An aspartate in a strand stands out on this face of the target, a small ubiquitin-related modifier (SUMO). In the starting model, one serine of an antibody Fv meets it with both backbone and side chain. Every structure here, and every gain, loss or neutral result, is a computational estimate, not a measurement.

Target sequence: MSEEKPKEGVKTENDHINLKVAGQDGSVVQFKIKRHTPLSKLMKAYCERQGLSMRQIRFRFDGQPISETDTPAQLEMEDEDTIDVFQQQTGGVRGGQLPLGCSP

Starting Fv, heavy then light chain: VH: QVQLVQSGAEVKKPGASVKVSCKASGYTVTYYAINWVRQAPGQGLEWMGWITFSKGRKNYAQKVQGRVTMTADTSTSTAYMDLRSLRSDDTAVYYCARGNISSLVKVPRGMDVWGQGTTVTVSS VL: DIVMTQTPLSLSVTPGQPASISCKSSQSLLLRSGVNELYWYLQKPGQPPQLLIYEGSNRVSGVPDRFSGSGSGTDFTLKISRVEAEDVGIYYCMQMYSRQYTFGQGTKVEIK

Here is the predicted structure of the unmutated complex.
Amino acid sequence: MSEEKPKEGVKTENDHINLKVAGQDGSVVQFKIKRHTPLSKLMKAYCERQGLSMRQIRFRFDGQPISETDTPAQLEMEDEDTIDVFQQQTGGVRGGQLPLGCSP
Amino acid sequence: QVQLVQSGAEVKKPGASVKVSCKASGYTVTYYAINWVRQAPGQGLEWMGWITFSKGRKNYAQKVQGRVTMTADTSTSTAYMDLRSLRSDDTAVYYCARGNISSLVKVPRGMDVWGQGTTVTVSS
Amino acid sequence: DIVMTQTPLSLSVTPGQPASISCKSSQSLLLRSGVNELYWYLQKPGQPPQLLIYEGSNRVSGVPDRFSGSGSGTDFTLKISRVEAEDVGIYYCMQMYSRQYTFGQGTKVEIK
């Protein structure tokens, strides 16, 4: 889950960055996350919010796939950086519609 | 027309530096990284790193880290690769190649457009 | 670094006959999403490389359907169903799974 606006304090603002998650349709969803929190948390929150499956979504930063244990600090992300999302249907889904919701 | 045009051939002595340019045209450069790939005579391809135009973010191959600097100038759509402390085994053709990094562009990931190559010869 | 091993390193083919190139990686290139971060390039004589296959099995637009990529994880194959004169060159596999991209050694394909 994205953290809400941080409470008062310089330390909490220094620990957090705002990241944009951009879909192929041009949509943008913004998340606030601590620099040392695994990005898998953001990815799960995105899928839950969008009603999408983690299995059919790819997250990339600077074109590079994001691993489950990567953190914003490790990838040297800056405030307002963009994570790009690619939806891919691997194989045929009957009816031409992807399953809704992220599958844990 | 999408293209990458590189600077001309260079002859250098060991210990010198070389800076190769790669000018992009025909596309929005901020949606792509520029990769640098070299090929020694009779040898295979060796990836050297990439740089983005949007933030100037870099990722260097470990083998050349410490000797390479990549820069990009969005205003001129030109990327540069500067290789220092040249050795004879740096003799190669140096290619630039774009790679899609954006979900807003419907282009496959991978190095889909390549420059013509720049021959760099390092000899005594 | 992920080591990419191609076999054979050289291949002589009678025109119209099939060709098959193997690429093996030292670790899996399969993402959780089911995508393989494996790419095939052709370098024709005197030319820069060109991308043929992306993500293991997808042809780039304009690449003839006689080219097919297959495999998953650590084992990948590029097949040319009927080799033509314009297919001569050196074929490379490449992984973009790690931040340190690596190429295979290359496979030279010639017409006999």
């Amino acid at each position: 889950m994205s953290e809400e606006k941080p409470k008062e304090g310089v330390k909490t603002e220094n620990d957090h960055i705002n990241l944009k998650v951009a879909g192929q349709d041009g949509s943008v969803v913004q998340f606030k996350i601590k620099r040392h929190t695994p990005l898998s948390k953001l990815m799960k929150a995105y899928c839950e919010r969008q009603g999408l499956s983690m299995r059919q979504i790819r997250f990339r930063f600077d074109g590079q796939p994001i691993s489950e244990t990567d953190t914003p600090a490790q990838l040297e992300m800056e405030d307002e950086d963009t994570i790009d999302v690619f939806q891919q249907q691997t194989g045929g889904v009957r009816g031409g519609q992807l399953p809704l919701g992220c599958s844990p | 027309q999408v293209q990458l045009v590189q600077s001309g051939a260079e002859v250098k002595k060991p210990g010198a530096s070389v800076k190769v340019s790669c000018k992009a045209s025909g596309y929005t450069v901020t949606y792509y990284a520029i990769n640098w790939v070299r090929q020694a005579p009779g040898q295979g391809l060796e990836w050297m790193g990439w740089i983005t135009f949007s933030k100037g973010r870099k990722n260097y191959a470990q083998k050349v880290q410490g000797r390479v600097t990549m820069t990009a100038d969005t205003s001129t759509s030109t990327a540069y690769m500067d290789l220092r402390s040249l050795r004879s085994d740096d003799t190669a053709v140096y290619y630039c190649a774009r790679g899609n990094i954006s979900s807003l562009v419907k282009v496959p990931r991978g190095m889909d457009v390549w420059g013509q190559g720049t021959t760099v010869t390092v000899s005594s | 670094d992920i080591v990419m091993t191609q076999t054979p390193l050289s291949l002589s083919v009678t025109p119209g006959q099939p060709a098959s190139i193997s690429c093996k990686s030292s670790q899996s290139l399969l993402l959780r999403s089911g995508v393989n971060e494996l790419y095939w390039y052709l370098q024709k004589p005197g030319q820069p490389p060109q991308l043929l296959i992306y993500e293991g099995s997808n042809r780039v637009s304009g690449v003839p359907d006689r080219f097919s990529g297959s495999g998953s994880g650590t084992d990948f194959t590029l097949k040319i169903s009927r080799v033509e004169a314009e297919d001569v060159g050196i074929y490379y596999c490449m992984q973009m799974y790690s931040r340190q991209y690596t190429f295979g050694q290359g496979t030279k394909v010639e017409i006999k």

The aspartate is the target's D84, and the serine is H:S103. Prefixes H: and L: mark the binder's heavy and light chains, each numbered sequentially; residues without a prefix belong to the target. Around D84 lie more acidic residues (D62, D81, E68) and two basic ones (R58, R60). CDR-H2 faces D62 and D81, CDR-H3 reaches A22 and D84, and the light chain covers R58, R60, Q64, P65 and E68. Each round changes the parent sequence, meaning the best design so far.

In the first round, what do H:I101L and H:S103D in CDR-H3 do together? They bring a large predicted loss, so the parent sequence stays. H:I101 had rested against D62 and G63. H:S103 had bonded through its side chain to the backbone of A22 and to D84, with a further backbone hydrogen bond to D84. The model cannot place either new side chain reliably. Putting a negative charge beside D84 probably hurts, though the pair was not separated.

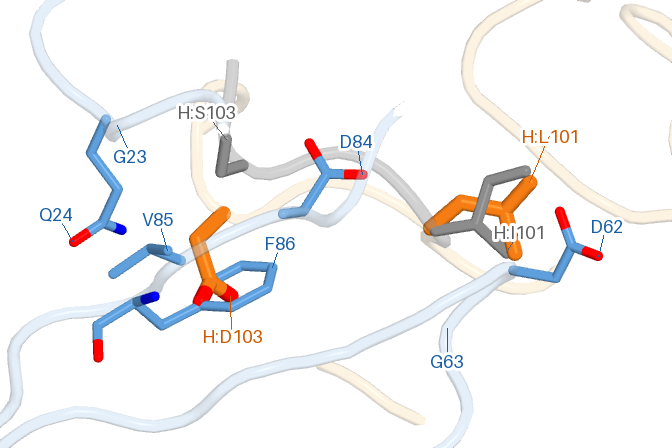
Close-up of H:S103D and H:I101L laid onto the earlier design's pose, with the old side chains gray, the new ones orange, and target residues including Q24, D62, G63 and D84 blue. Dashes in these pictures mark polar contacts in a single prediction; only those that persist from model to model count as bonds in the text.

What if two arginines go, through H:R109P in CDR-H3 and L:R32S in CDR-L1? Predicted affinity is higher, and both mutations enter the parent sequence. H:R109 sat near R60, a like charge, while its side chain bonded to Q64 and the backbone of G63. L:R32 formed a salt bridge with E68. Neither replacement keeps a steady contact. Relief of repulsion at R60 may outweigh the lost bonds, but the two effects cannot be told apart.

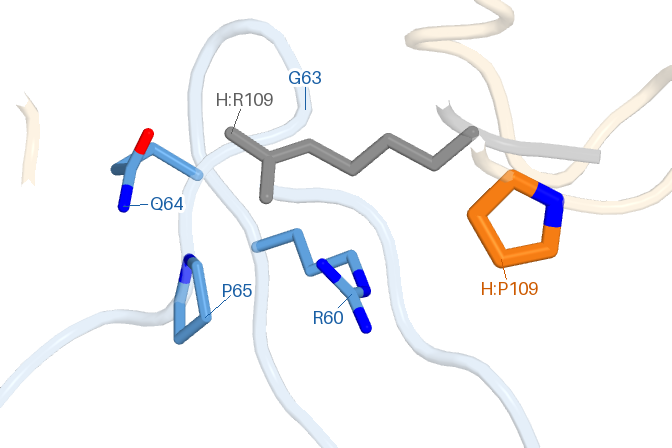
Close-up of H:R109P with the target's R60, G63, Q64 and P65.

Can H:T52Q in CDR-H2 and H:S103L in CDR-H3 improve on that? No: the predicted effect is strongly negative, and neither is kept. H:Q52 gains a hydrogen bond to D62, where threonine only grazed it. H:L103 touches A22, D84 and F86 but loses all the hydrogen bonds of serine. A nonpolar side chain cannot replace those bonds, which is the likelier source of the loss.

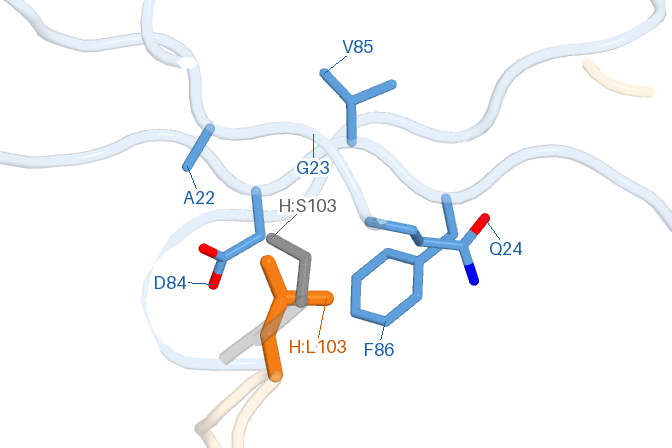
Close-up of H:S103L with target residues including A22, Q24, D84 and F86.

Does H:S103L fare differently when paired with H:K106Y, also in CDR-H3? Predicted binding is again greatly reduced, and the parent sequence is unchanged. The leucine lies against A22, G23, Q24, D84 and F86, still without hydrogen bonds, and the whole pose shifts. H:K106 had no steady contact, and its tyrosine replacement just brushes Q24. Wider nonpolar contact seemingly does not repay the lost polar bonds.

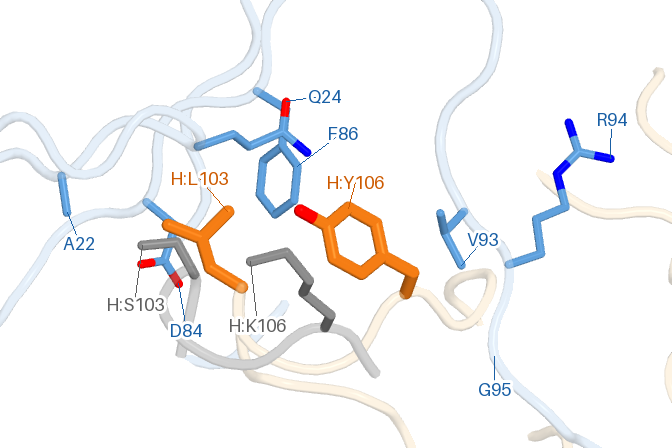
Close-up of H:S103L and H:K106Y with target residues including A22, Q24, D84 and F86.

On the light chain, what follows from L:L31I in CDR-L1 and L:S98D in CDR-L3? Predicted binding is essentially unchanged, so the parent sequence stands. Isoleucine rests against P65 just as leucine did, as expected of two nonpolar side chains of equal size. Residue 98 only skims Q64 in either form.

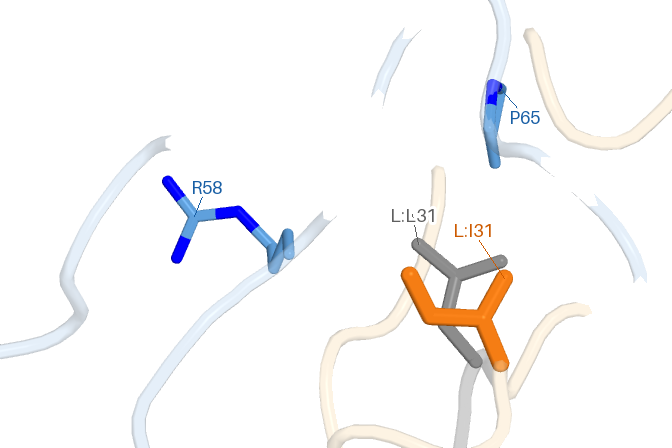
Close-up of L:L31I with the target's R58 and P65.

Would a larger aromatic in CDR-H3, H:L104F, help alongside L:Y39Q in CDR-L1? The pair is predicted to be harmless but no better, and is not carried forward. H:F104 settles against A22 and G26, where leucine had only light contact with G23 and G26. L:Y39 gives up a slight touch on R60. More contact does not register as a gain here, and the contacts do not say why.

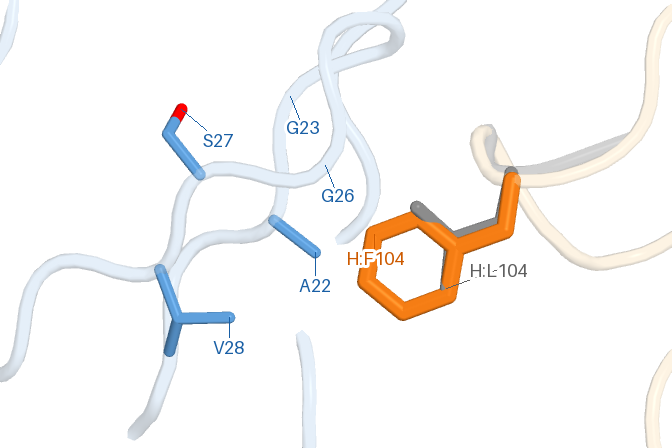
Close-up of H:L104F with target residues including A22, G23 and G26.

What happens when CDR-H2 loses a positive charge through H:R57V, with L:N58S in CDR-L2? This is predicted to be very harmful, and the parent sequence remains. H:R57 had lain against F61 and D62 and formed salt bridges with D62 and D81; valine has only a faint contact with D62. L:N58 lacks steady contact before and after. The pose also shifts, but losing the positive charge between two aspartates is the natural suspect.

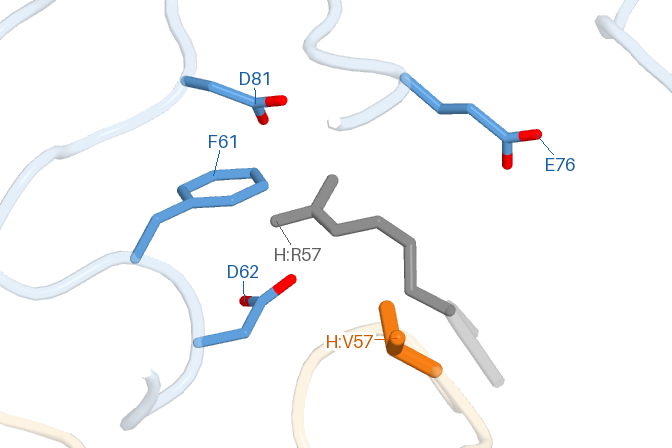
Close-up of H:R57V with the target's F61, D62, E76 and D81.

Do H:V107L in CDR-H3 and L:G34T in CDR-L1 matter? The predicted effect is close to nil, and neither is adopted. Residue 107 has no steady contact in either form, while L:T34 makes only a light touch on Q88. With so little at stake in the interface, a flat result is unsurprising.

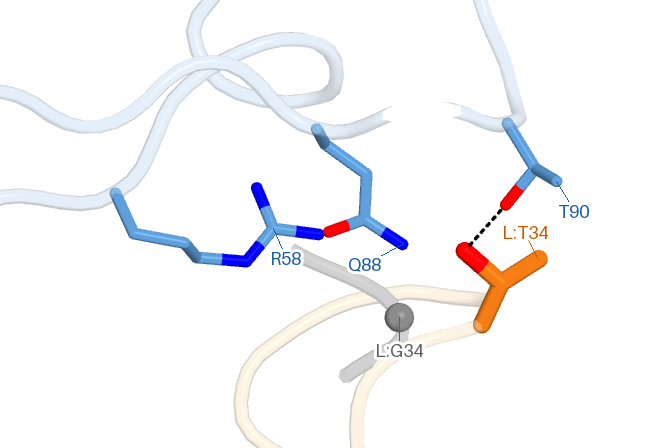
Close-up of L:G34T with the target's R58, Q88 and T90.

Next, what do H:G99L in CDR-H3 and L:V35A in CDR-L1 bring? They bring a predicted gain, and both join the parent sequence. Yet the contacts barely change: residue 99 meets nothing steadily in either form, and the smaller L:A35 still rests against R58 as valine did. The model shows no clear reason, and either mutation could be responsible.

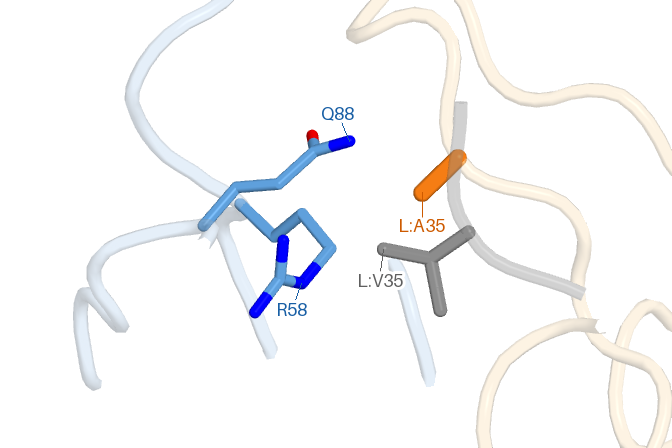
Close-up of L:V35A with the target's R58 and Q88.

Could opposite charge help at D84, using H:S103R, while L:E37R changes CDR-L1? Predicted affinity is far lower, and the parent sequence is kept. L:E37 had paired with R60 and touched P65; H:S103 had its usual bonds to A22 and D84. Neither arginine can be placed with confidence. At L:37, reversing the charge sets like against like at R60, a probable part of the damage.

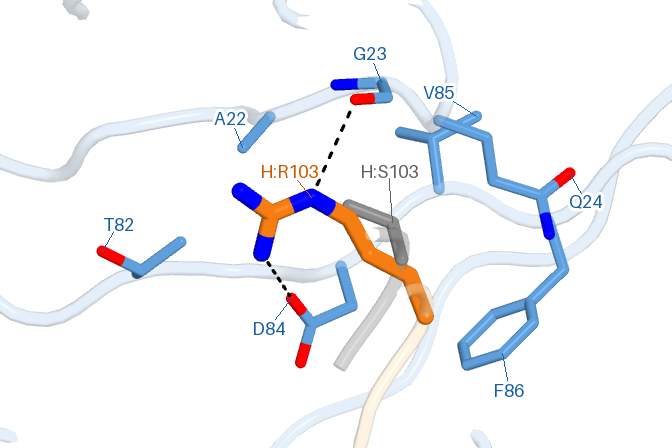
Close-up of H:S103R with target residues including A22, Q24, D84 and F86.

Is H:N100Y in CDR-H3 worth having together with L:Y97G in CDR-L3? Predicted binding is reduced, so both are dropped. H:Y100 gains a firm contact with F86, but glycine at L:97 loses a backbone hydrogen bond to Q64. The contacts point both ways and do not settle which mutation costs more.

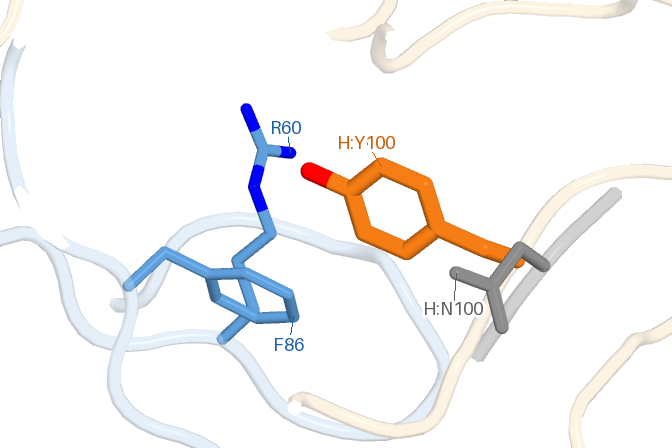
Close-up of H:N100Y with the target's R60 and F86.

What does L:M96G in CDR-L3 do alone? It yields a predicted gain and enters the parent sequence. Methionine's backbone hydrogen bond to Q64 disappears, leaving a slight contact with P65. Elsewhere, the side chain of H:S103 also bonds to the backbone of G23, and L:S32 bonds to E68. Those new bonds may offset the lost one.

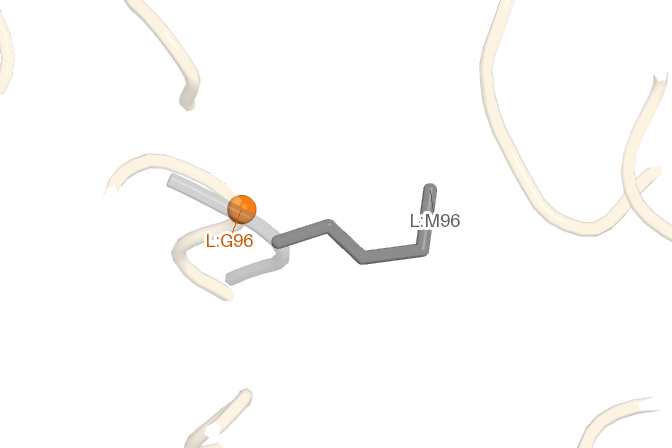
Close-up of L:M96G, where no target residue is close enough to be drawn.

And H:I101T, another single mutation in CDR-H3? Predicted binding is about the same, so isoleucine stays. Threonine keeps the contacts with D62 and G63. This spot apparently tolerates a more polar side chain of similar size.

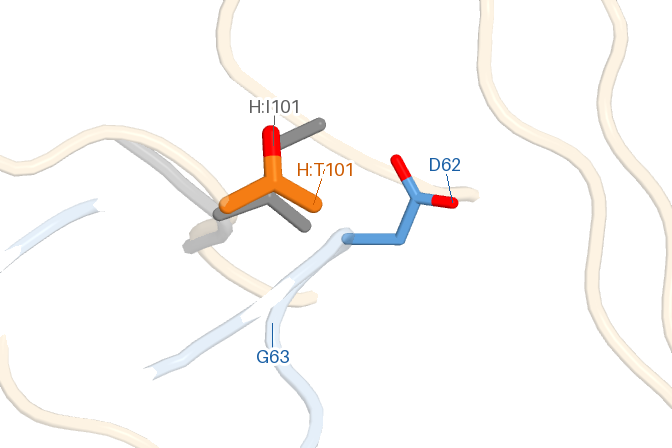
Close-up of H:I101T with the target's D62 and G63.

What if H:P109S in CDR-H3 and L:R99Q in CDR-L3 are made together? The predicted effect is negative, and the parent sequence holds. H:P109 had rested against R60, and L:R99 against Q64 and L75; both replacements retain only faint contact. The bond from L:S32 to E68 is lost too. Weaker contact at both sites plausibly explains the loss, without dividing the blame.

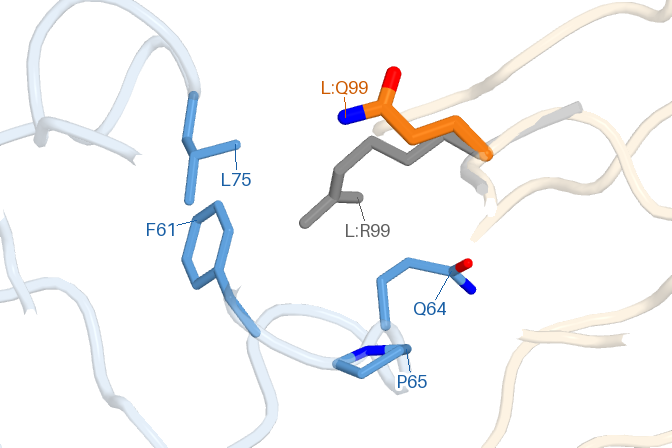
Close-up of L:R99Q with the target's F61, Q64, P65 and L75.

Can an aromatic that also carries a hydroxyl replace the serine, as H:S103Y, with H:K106L nearby? Predicted affinity drops sharply, and neither is kept. H:Y103 touches A22, G23, Q24 and D84 and retains the backbone bond to D84, but the side-chain bonds vanish. H:L106 gains contact with Q24, Q97 and L98. A hydroxyl on a much larger side chain evidently does not stand in for serine's.

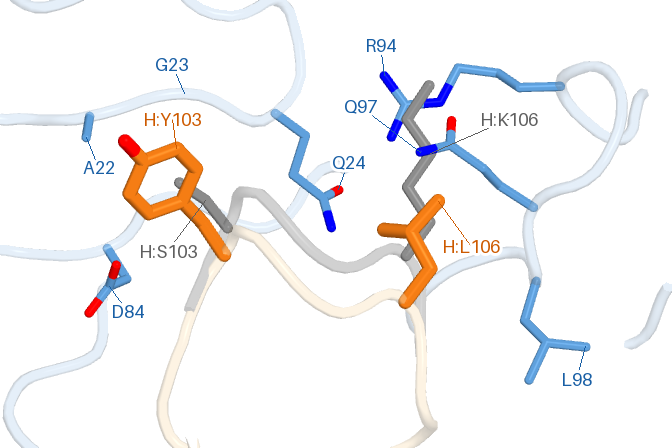
Close-up of H:S103Y and H:K106L with target residues including A22, Q24, D84 and L98.

Finally for the light chain, what of L:R59Y in CDR-L2 and L:Y101W in CDR-L3? Predicted binding is unchanged, and the parent sequence stays. L:Y59 finds new contacts with G92 and R94, including a hydrogen bond to R94, while L:W101 keeps tyrosine's hydrogen bond and contact at Q64. The pose shifts, and the added contacts bring no visible benefit.

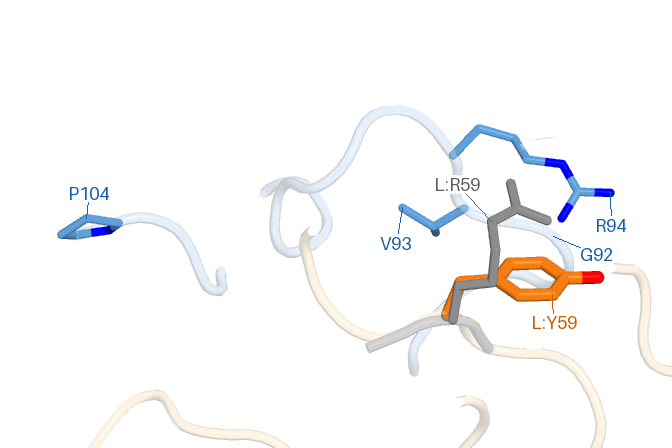
Close-up of L:R59Y with the target's G92, V93, R94 and P104.

The overall best is therefore the parent sequence after L:M96G. It carries H:G99L, H:R109P, L:R32S, L:V35A and L:M96G, and its predicted improvement over the start is large.

Best design, heavy then light chain: VH: QVQLVQSGAEVKKPGASVKVSCKASGYTVTYYAINWVRQAPGQGLEWMGWITFSKGRKNYAQKVQGRVTMTADTSTSTAYMDLRSLRSDDTAVYYCARLNISSLVKVPPGMDVWGQGTTVTVSS VL: DIVMTQTPLSLSVTPGQPASISCKSSQSLLLSSGANELYWYLQKPGQPPQLLIYEGSNRVSGVPDRFSGSGSGTDFTLKISRVEAEDVGIYYCMQGYSRQYTFGQGTKVEIK

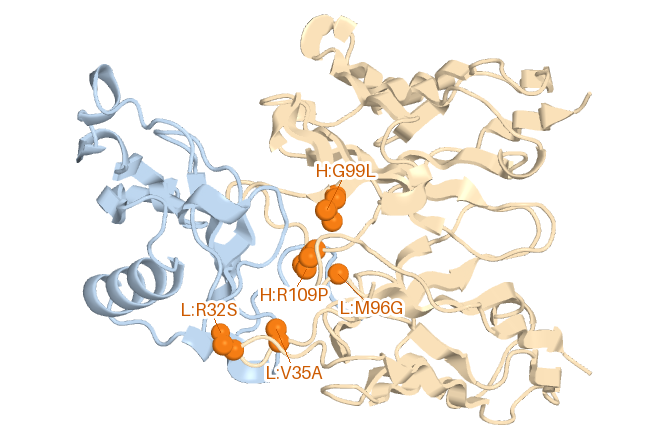
The whole final complex, with the target pale blue, the binder pale orange, and the side chains that differ from the start as orange spheres.

What, then, does this target want from a binder? The predictions favor a small, polar serine at H:103, bonded to A22, G23 and D84. Aspartate, leucine, arginine and tyrosine all came with large predicted losses there, though always beside another mutation. They also favor a positive charge at H:57 for D62 and D81, and a negative one at L:37 for R60, again with partners untested separately. H:K55, facing D81, and L:E55, facing R58 and R60, follow the same charge logic but were never varied.

Around these, modest nonpolar contact seems enough: leucine or isoleucine at L:31 against P65, and isoleucine or threonine at H:101. Proline at H:109 and arginine at L:99 look worth keeping, with less certainty. Glycine at L:96 has the clearest support, having been tested alone. What the predictions advise against is a like charge facing R60 or D84, and trading H:S103's hydrogen bonds for bulk. Extra contact by itself is no promise of a predicted gain.